Interviewer: The target is a PilZ domain-containing protein from Acidobacteriota, and the binder is a nanobody.

The target sequence, possibly just one domain of the protein, is: MNDSNSRATSEASQRPRSPRVPVEFDLQVEGKDIHGNAFNQSGKATKISRGGATIIVDVEMKLGSVVKLVPPFGSKLDAEVNGSWTDDLDGQRRIGVKLLNADGWFAD

The starting nanobody is: EVQLVESGGGLVQPGGSLRLSCAASGFPSDTDFLIGWVRRAPGKGEELVARYFTALDITSYADSVKGRFTISADISKNTAYLQMNSLRVEDTAVYYCAKVPLRVGLSRKTKIYWGQGTLVTVSS

In silico complex, binder last:
């Protein structure tokens, strides 16, 4: 469990969680798909926090994969895929990612 | 029609202060955005000076201006600001604001809107 600085739902349900903010903006996503093929596709961020995002991108990826994200006004950011699912309401594939750069969204 | 208009530039002595404004029209107000200030000095390329990600309330500055410049925004007035203190001759440039609306719907492409620029001259 990685709970020293995180907000968990069990014991830490009384602790503040990192805010997740709904957004709707495009960013480029670069990486390798589940077959090992390189891709570079536009994705849509739908939620963001200081250390992460939910992104609509139509690429199947393994959990633990590292992708590069290119936001508006931004340098490439390294991010680790920590979730992958298809939303039942719109049928679109989403990934959850954790930013790996120390400066988060504004890494140089 | 979407427009960004910068104002607040002018002539100032070294050590002085200026406040730039970037007023947006034709945008929905009360929505989060990503805003940046970019400057272009004579004979030099563009430098991204400051960014403000309103949705996360985070800012970022170029090393050349850290501690001297402060970016801010008034979302209800659809306006962003750059407070420039302790100005130096090397801060002389045309300053452009740029804005990326962050909540325009899933079907719309993200677009960067640019102003026309405002001249800042720092000279004794």
């Amino acid at each position: 469990m990685n709970d020293s600085n995180s907000r968990a739902t069990s014991e830490a349900s009384q602790r503040p969680r990192s805010p997740r903010v709904p957004v709707e903006f495009d960013l480029q996503v670069e990486g390798k798909d589940i077959h090992g093929n390189a891709f570079n596709q536009s994705g849509k961020a739908t939620k963001i926090s200081r250390g992460g995002a939910t992104i609509i991108v139509d690429v199947e990826m393994k959990l633990g994969s590292v992708v590069k994200l290119v936001p508006p006004f931004g340098s490439k950011l390294d991010a680790e895929v920590n979730g992958s699912w298809t939303d039942d309401l719109d049928g679109q594939r989403r990934i959850g990612v954790k930013l790996l750069n120390a400066d988060g969204w504004f890494a140089d | 029609e979407v427009q960004l208009v910068e104002s607040g530039g002018g002539l100032v002595q070294p050590g002085g202060s200026l406040r730039l404004s970037c007023a947006a029209s034709g945008f929905p107000s009360d929505t989060d955005f990503l805003i940046g200030w970019v400057r272009r000095a004579p004979g030099k390329g563009e430098e991204l000076v400051a960014r403000y990600f309103t949705a996360l309330d985070i800012t970022s500055y170029a090393d050349s201006v850290k501690g001297r410049f402060t970016i801010s925004a008034d979302i209800s007035k659809n306006t962003a600001y750059l407070q420039m203190n302790s100005l130096r001759v090397e801060d002389t440039a045309v300053y452009y604001c740029a804005k990326v609306p962050l909540r325009v719907g899933l079907s719309r492409k993200t677009k960067i809107y640019w102003g026309q620029g405002t001249l800042v001259t720092v000279s004794s």

What is the site like?

Designer: It combines strands and loops. The target offers aromatic and aliphatic side chains, including Phe25, Ile48, Phe73, Trp105 and Phe106, alongside charged ones such as Glu24, Asp26, Lys44 and Asp108. All structures and binding outcomes here are computed predictions, with no experiment behind them. Numbering runs sequentially along each chain, without an antibody scheme, and each variant is compared with the parent, the best design so far.

Interviewer: What happens with p.Phe53Arg in CDR2 together with p.Leu106Lys in CDR3?

Designer: Predicted binding is far weaker, and the parent stays. In the parent, binder Phe53 lies against target Phe25, Ile48, Trp105 and Phe106, while binder Leu106 meets target Glu24 and Lys44. The variant cannot be placed reliably. Putting a charge into that hydrophobic cluster is a plausible cause, but the two mutations cannot be judged separately.

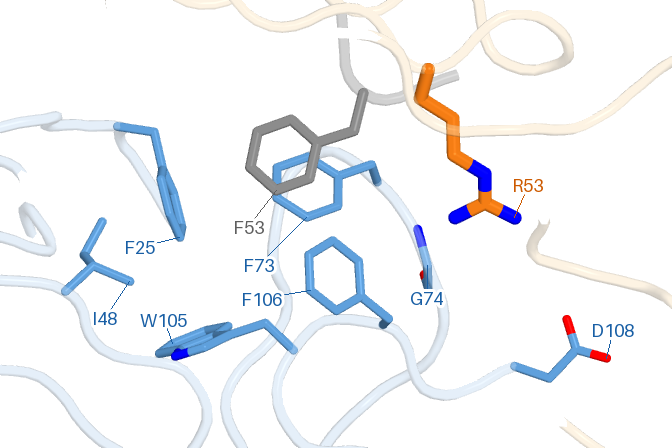
The p.Phe53Arg site, with the old side chain in gray, the new in orange, and target residues including Phe25, Ile48, Trp105 and Phe106 in blue. The close-ups each come from a single predicted structure, whose polar contacts are dashed; the text counts only contacts that most of the models share.

Interviewer: And p.Val104Arg, in CDR3?

Designer: Predicted binding is about the same, so it is not kept. Valine only grazes target Glu24, whereas arginine hydrogen-bonds to it through its own backbone. Despite the opposite charges, no salt bridge appears.

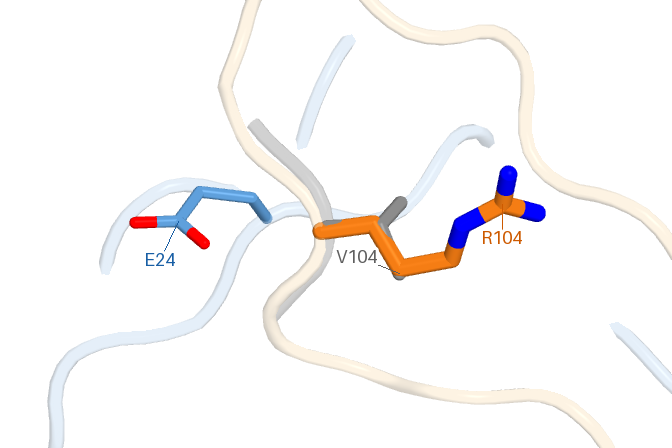
The p.Val104Arg mutation beside target Glu24.

Interviewer: What about p.Thr110Arg, further along that loop?

Designer: That gives much weaker predicted binding, and threonine stays. It rests against target Phe25 and Asp26 and forms two hydrogen bonds with Asp26, one using its own backbone and one the target's. With arginine there is no dependable model of the complex. A long side chain probably cannot reproduce that close polar fit.

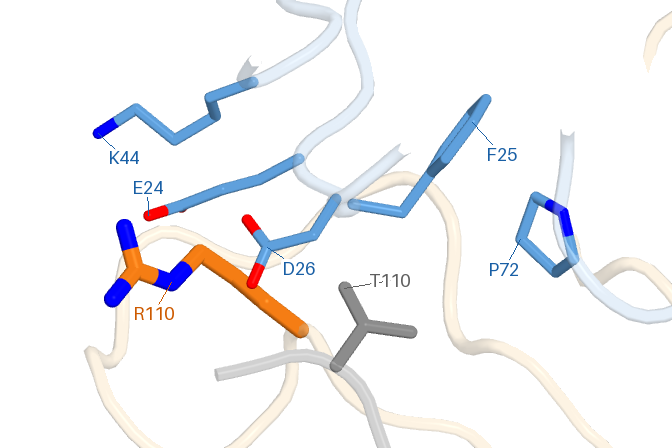
The p.Thr110Arg mutation with target Glu24, Phe25, Asp26, Lys44 and Pro72.

Interviewer: How does p.Arg51Val in CDR2 fare?

Designer: It is predicted to bind more weakly and is dropped. Valine preserves arginine's packing against target Phe73 and Phe106, but its side chain cannot donate the hydrogen bond to the Phe73 backbone. That loss seems to outweigh a new contact between binder Leu56 and target Val21.

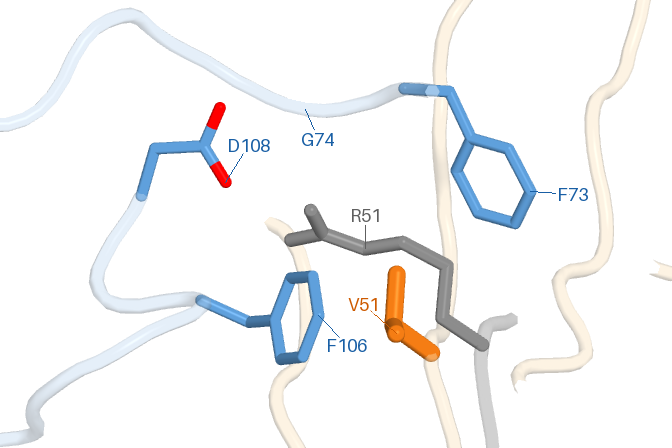
The p.Arg51Val mutation with target Phe73, Gly74, Phe106 and Asp108.

Interviewer: Staying in CDR2, what does p.Leu56Thr do?

Designer: Predicted binding becomes far weaker, so the parent stands. Leucine sits against target Ile48, Ser49 and Trp105, and the threonine variant has no trustworthy placement. Being shorter and more polar, threonine may fail to cover this largely hydrophobic patch.

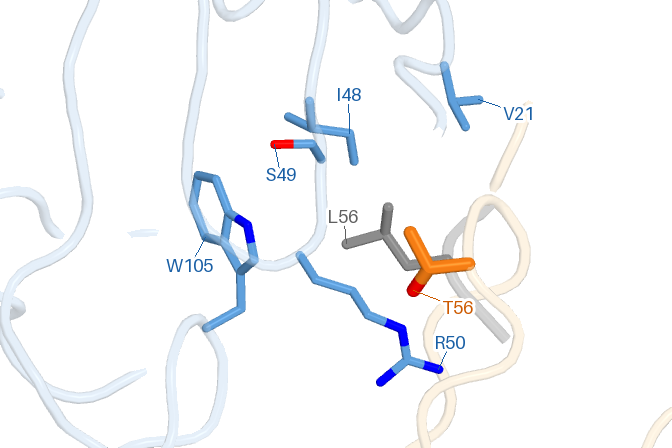
The p.Leu56Thr variant laid onto the parent's pose, near target Ile48, Ser49 and Trp105.

Interviewer: What about p.Arg51Asn?

Designer: Predicted binding is essentially unchanged, and arginine stays. Asparagine still contacts target Phe73 and Phe106, with a hydrogen bond to the backbone of Phe106 in place of Phe73. Binder Phe53 and Leu56 also reach target Val21, and binder Ser60 bonds to the backbone of target Asp108. Set beside valine, this suggests that a hydrogen bond to the target backbone matters more here than positive charge.

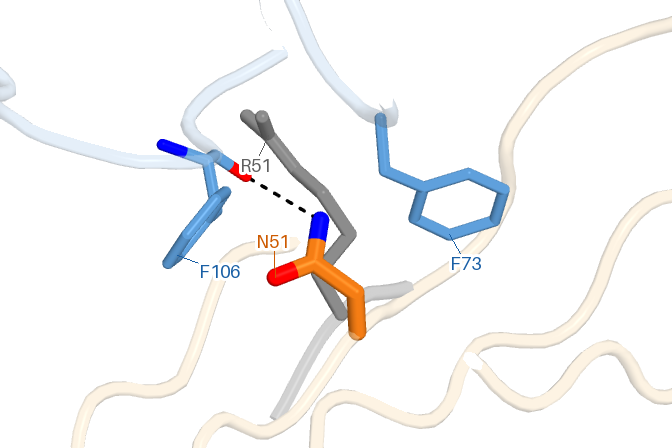
The p.Arg51Asn mutation by target Phe73 and Phe106, with the parent laid onto the new pose.

Interviewer: And in CDR1, p.Asp32Ile?

Designer: There is no real change in predicted binding, so it is not adopted. Aspartate just brushes target Val21, and isoleucine brushes Val21 and Pro22. Binder Leu56 and Ser60 gain contacts with target Val21 and Ala107, respectively. The position seems too peripheral for this swap to count.

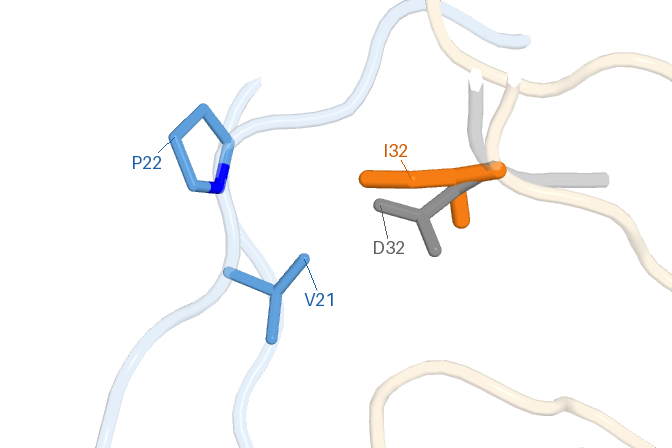
The p.Asp32Ile mutation beside target Val21 and Pro22.

Interviewer: How does p.Leu56Asn compare with the parent?

Designer: Its predicted binding is much weaker, and leucine is retained. No reliable arrangement emerges to replace leucine's packing on target Ile48, Ser49 and Trp105. Asparagine is near leucine in size but polar, so together with threonine it points to a need for hydrophobic surface here.

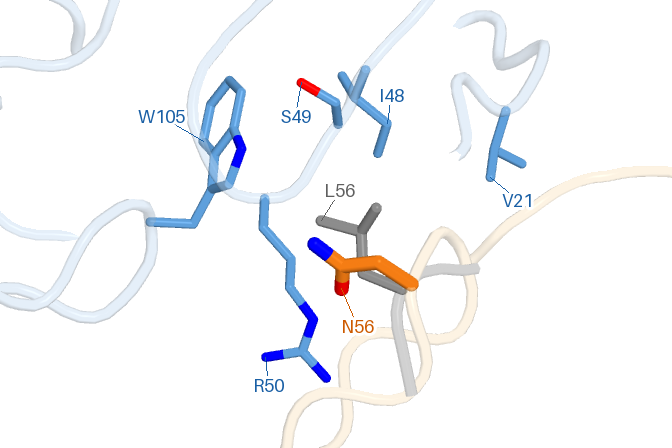
The p.Leu56Asn variant laid onto the parent's pose, with target Val21, Ile48, Ser49, Arg50 and Trp105.

Interviewer: What does p.Phe53Val give?

Designer: Weaker predicted binding, so it is set aside. Valine keeps the contact with target Phe106 but loses Phe25, Ile48 and Trp105. Binder Arg51 also loses its bond to the backbone of target Phe73, although binder Leu56 gains target Val21. Valine is hydrophobic, but probably too short for this cluster.

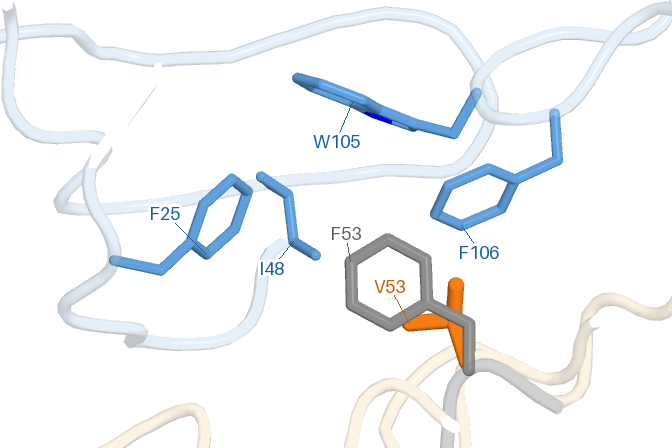
The p.Phe53Val mutation among target Phe25, Ile48, Trp105 and Phe106.

Interviewer: And p.Arg108Gly, in CDR3?

Designer: Predicted binding is stronger, and this variant becomes the parent. Glycine keeps arginine's backbone hydrogen bond to target Lys44. Binder Val104 gains a backbone-to-backbone bond with target Glu24, and the backbone of binder Gly105 bonds to target Lys44. Some packing goes: binder Leu106 loses it with target Glu24 and Lys44, and binder Thr110 with target Phe25. Glycine's flexibility may let the loop settle into better hydrogen bonding, and removing a positive charge near a lysine could also help.

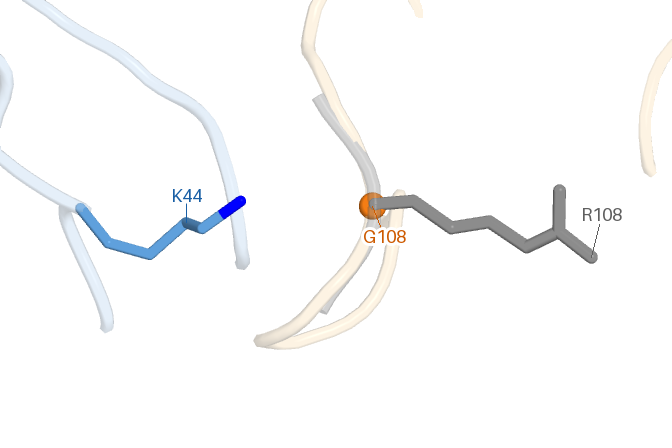
The p.Arg108Gly mutation beside target Lys44.

Interviewer: On that parent, what does p.Phe53Met do?

Designer: It strengthens predicted binding and is carried forward. Methionine lies against target Trp105 and Phe106, without phenylalanine's contacts to Phe25 and Ile48, so the contacts alone don't explain the gain. Perhaps a flexible hydrophobic chain fits more comfortably than a rigid ring while reaching further than valine.

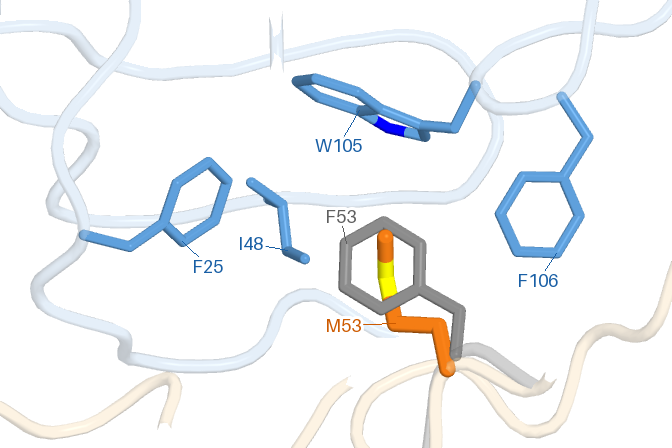
The p.Phe53Met mutation among target Phe25, Ile48, Trp105 and Phe106.

Interviewer: What about p.Leu34Val in CDR1 combined with p.Leu102Met in CDR3?

Designer: The pair is predicted to bind more strongly, giving a new parent. Binder Val34 keeps target Phe73 and Phe106 but gives up Pro72. Binder Met102 retains the backbone pairing with target Glu24 and the packing on Phe25, and adds Val23. The hydrophobic surfaces may match better overall, but neither mutation can take the credit alone.

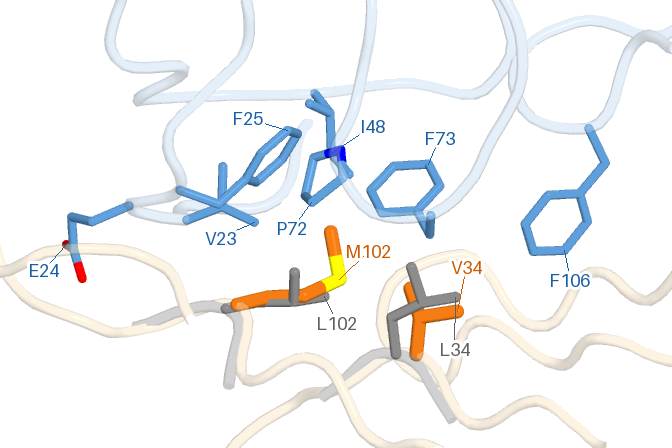
The p.Leu34Val and p.Leu102Met mutations with target residues including Val23, Glu24, Phe25, Pro72, Phe73 and Phe106.

Interviewer: How does p.Val104Arg behave in this background?

Designer: Here predicted binding is weaker, so valine stays. In this parent it packs against target Glu24 and pairs with its backbone. Arginine trades both for contact with target Pro22. Binder Gly108 loses its bond to target Lys44, though binder Met53 gains target Ile48. A mutation that was neutral earlier now has a cost, probably because the position has acquired a backbone pairing to lose.

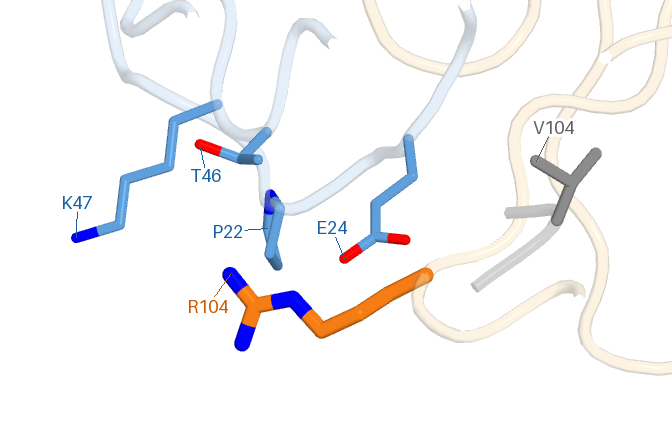
The p.Val104Arg mutation near target Pro22, Glu24, Thr46 and Lys47, with the parent laid onto the new pose.

Interviewer: And p.Arg103Met with p.Gly108Glu, both in CDR3?

Designer: Together they weaken predicted binding, and neither is kept. The nanobody shifts on the target. Binder residue 103 moves from target Pro22 to Val21 and pairs with the Glu24 backbone, while binder Asp32 gains target Val23. Binder Glu108 only skims target Asp26 and Lys44, without glycine's hydrogen bond to the latter. Losing glycine's flexibility could be responsible, but this variant doesn't isolate it.

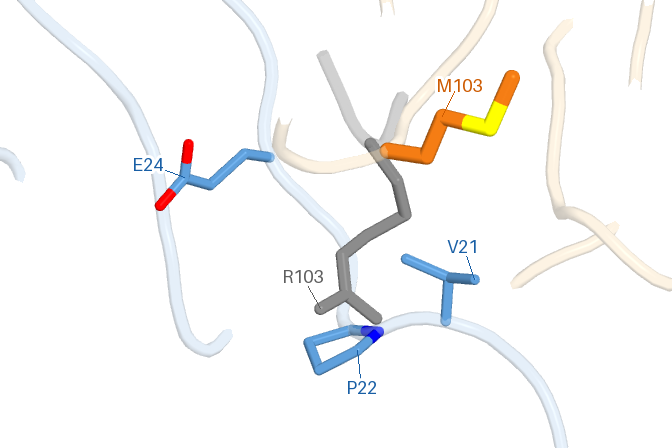
The p.Arg103Met mutation near target Val21, Pro22 and Glu24, with the parent laid onto the new pose.

Interviewer: What happens with p.Arg51Glu?

Designer: Far weaker binding is predicted, so arginine remains. In this parent it bonds to the backbones of target Phe73 and Phe106, leans on Phe106 and forms a salt bridge with target Asp108. The variant yields no convincing complex. Glutamate cannot donate those hydrogen bonds, and the aspartate would probably repel it.

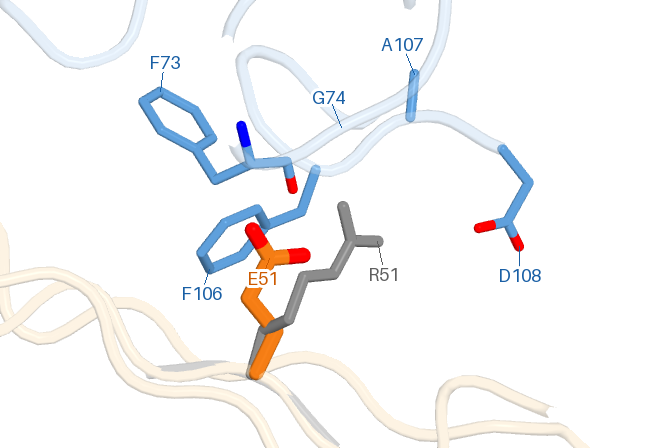
The p.Arg51Glu variant laid onto the parent's pose, near target Phe73, Phe106 and Asp108.

Interviewer: How about p.Asp32Met together with p.Thr110Leu?

Designer: Predicted binding is much weaker, and the parent is unchanged. Binder Asp32 hardly reaches target Val21, whereas binder Thr110 hydrogen-bonds with target Asp26 and packs against Asp26 and Pro72. The variant's placement is too uncertain to read. Losing threonine is the likelier cause, given the arginine result there, though the methionine may contribute.

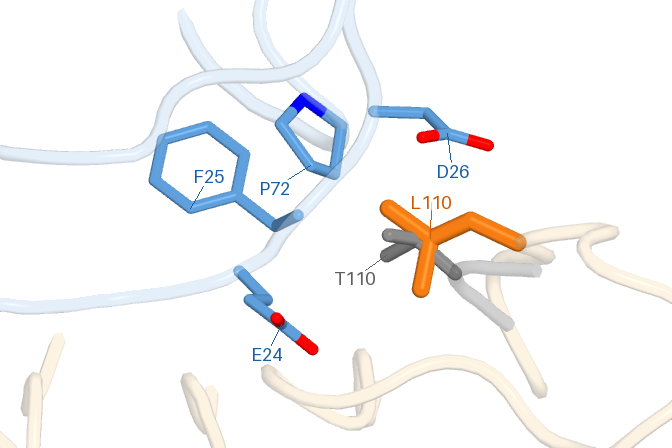
The p.Thr110Leu mutation with target Glu24, Phe25, Asp26 and Pro72.

Interviewer: And p.Leu106Asp, in CDR3?

Designer: Predicted binding stays about level, so it is not taken up. By now the leucine makes only glancing contact with target Glu24, Lys44, Thr46 and Ile56. Aspartate's backbone bonds to target Glu24, while binder Gly108 loses its bond to target Lys44. The two changes may simply cancel.

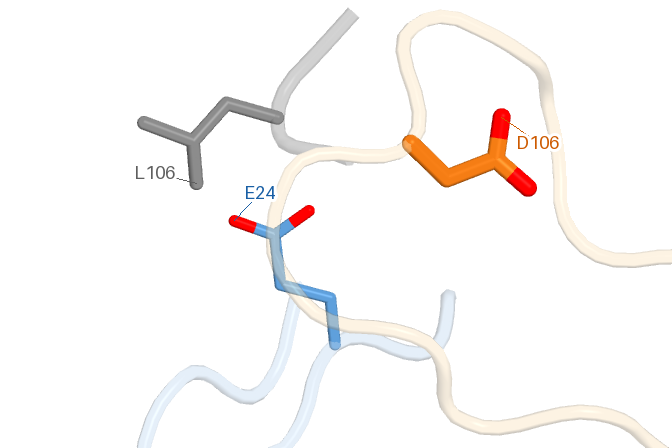
The p.Leu106Asp mutation beside target Glu24, with the parent laid onto the new pose.

Interviewer: Which design comes out best overall?

Designer: The one carrying p.Leu34Val, p.Phe53Met, p.Leu102Met and p.Arg108Gly. Its predicted binding is far stronger than the starting nanobody's, and its interface is modelled with confidence.

Its sequence is: EVQLVESGGGLVQPGGSLRLSCAASGFPSDTDFVIGWVRRAPGKGEELVARYMTALDITSYADSVKGRFTISADISKNTAYLQMNSLRVEDTAVYYCAKVPMRVGLSGKTKIYWGQGTLVTVSS

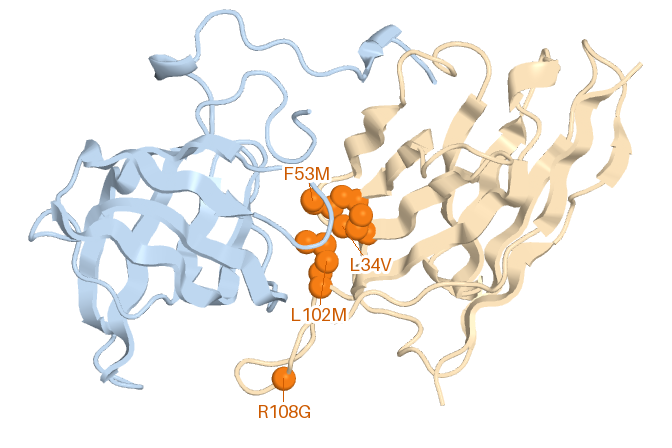
The whole final complex, with the target in pale blue, the binder in pale orange and the side chains that differ from the start as orange spheres.

Interviewer: So what does this target want from a binder?

Designer: The predictions favor hydrophobic side chains of suitable shape over its nonpolar surface. Binder Met53 meets target Phe73, Trp105 and Phe106 in the final model, and binder Leu56 covers target Ile48 and Ser49. Binder Val34 and Met102, supported only as a pair, extend that packing. At binder position 51 they favor a side chain that donates hydrogen bonds to the target backbone, with arginine also able to pair with target Asp108.

Along CDR3, they favor hydrogen bonds involving the backbone: binder Met102 and Val104 with target Glu24, binder Gly105 and Gly108 with target Lys44, and the small, polar binder Thr110 with target Asp26.

Interviewer: And what should a binder avoid?

Designer: On the binder, the predictions argue against small polar residues at 56, valine or especially glutamate at 51, valine and possibly a charge at 53, and bulky replacements at 110. Once CDR3 pairs with the target backbone through position 104, they favor keeping valine there over arginine, with glycine at 108.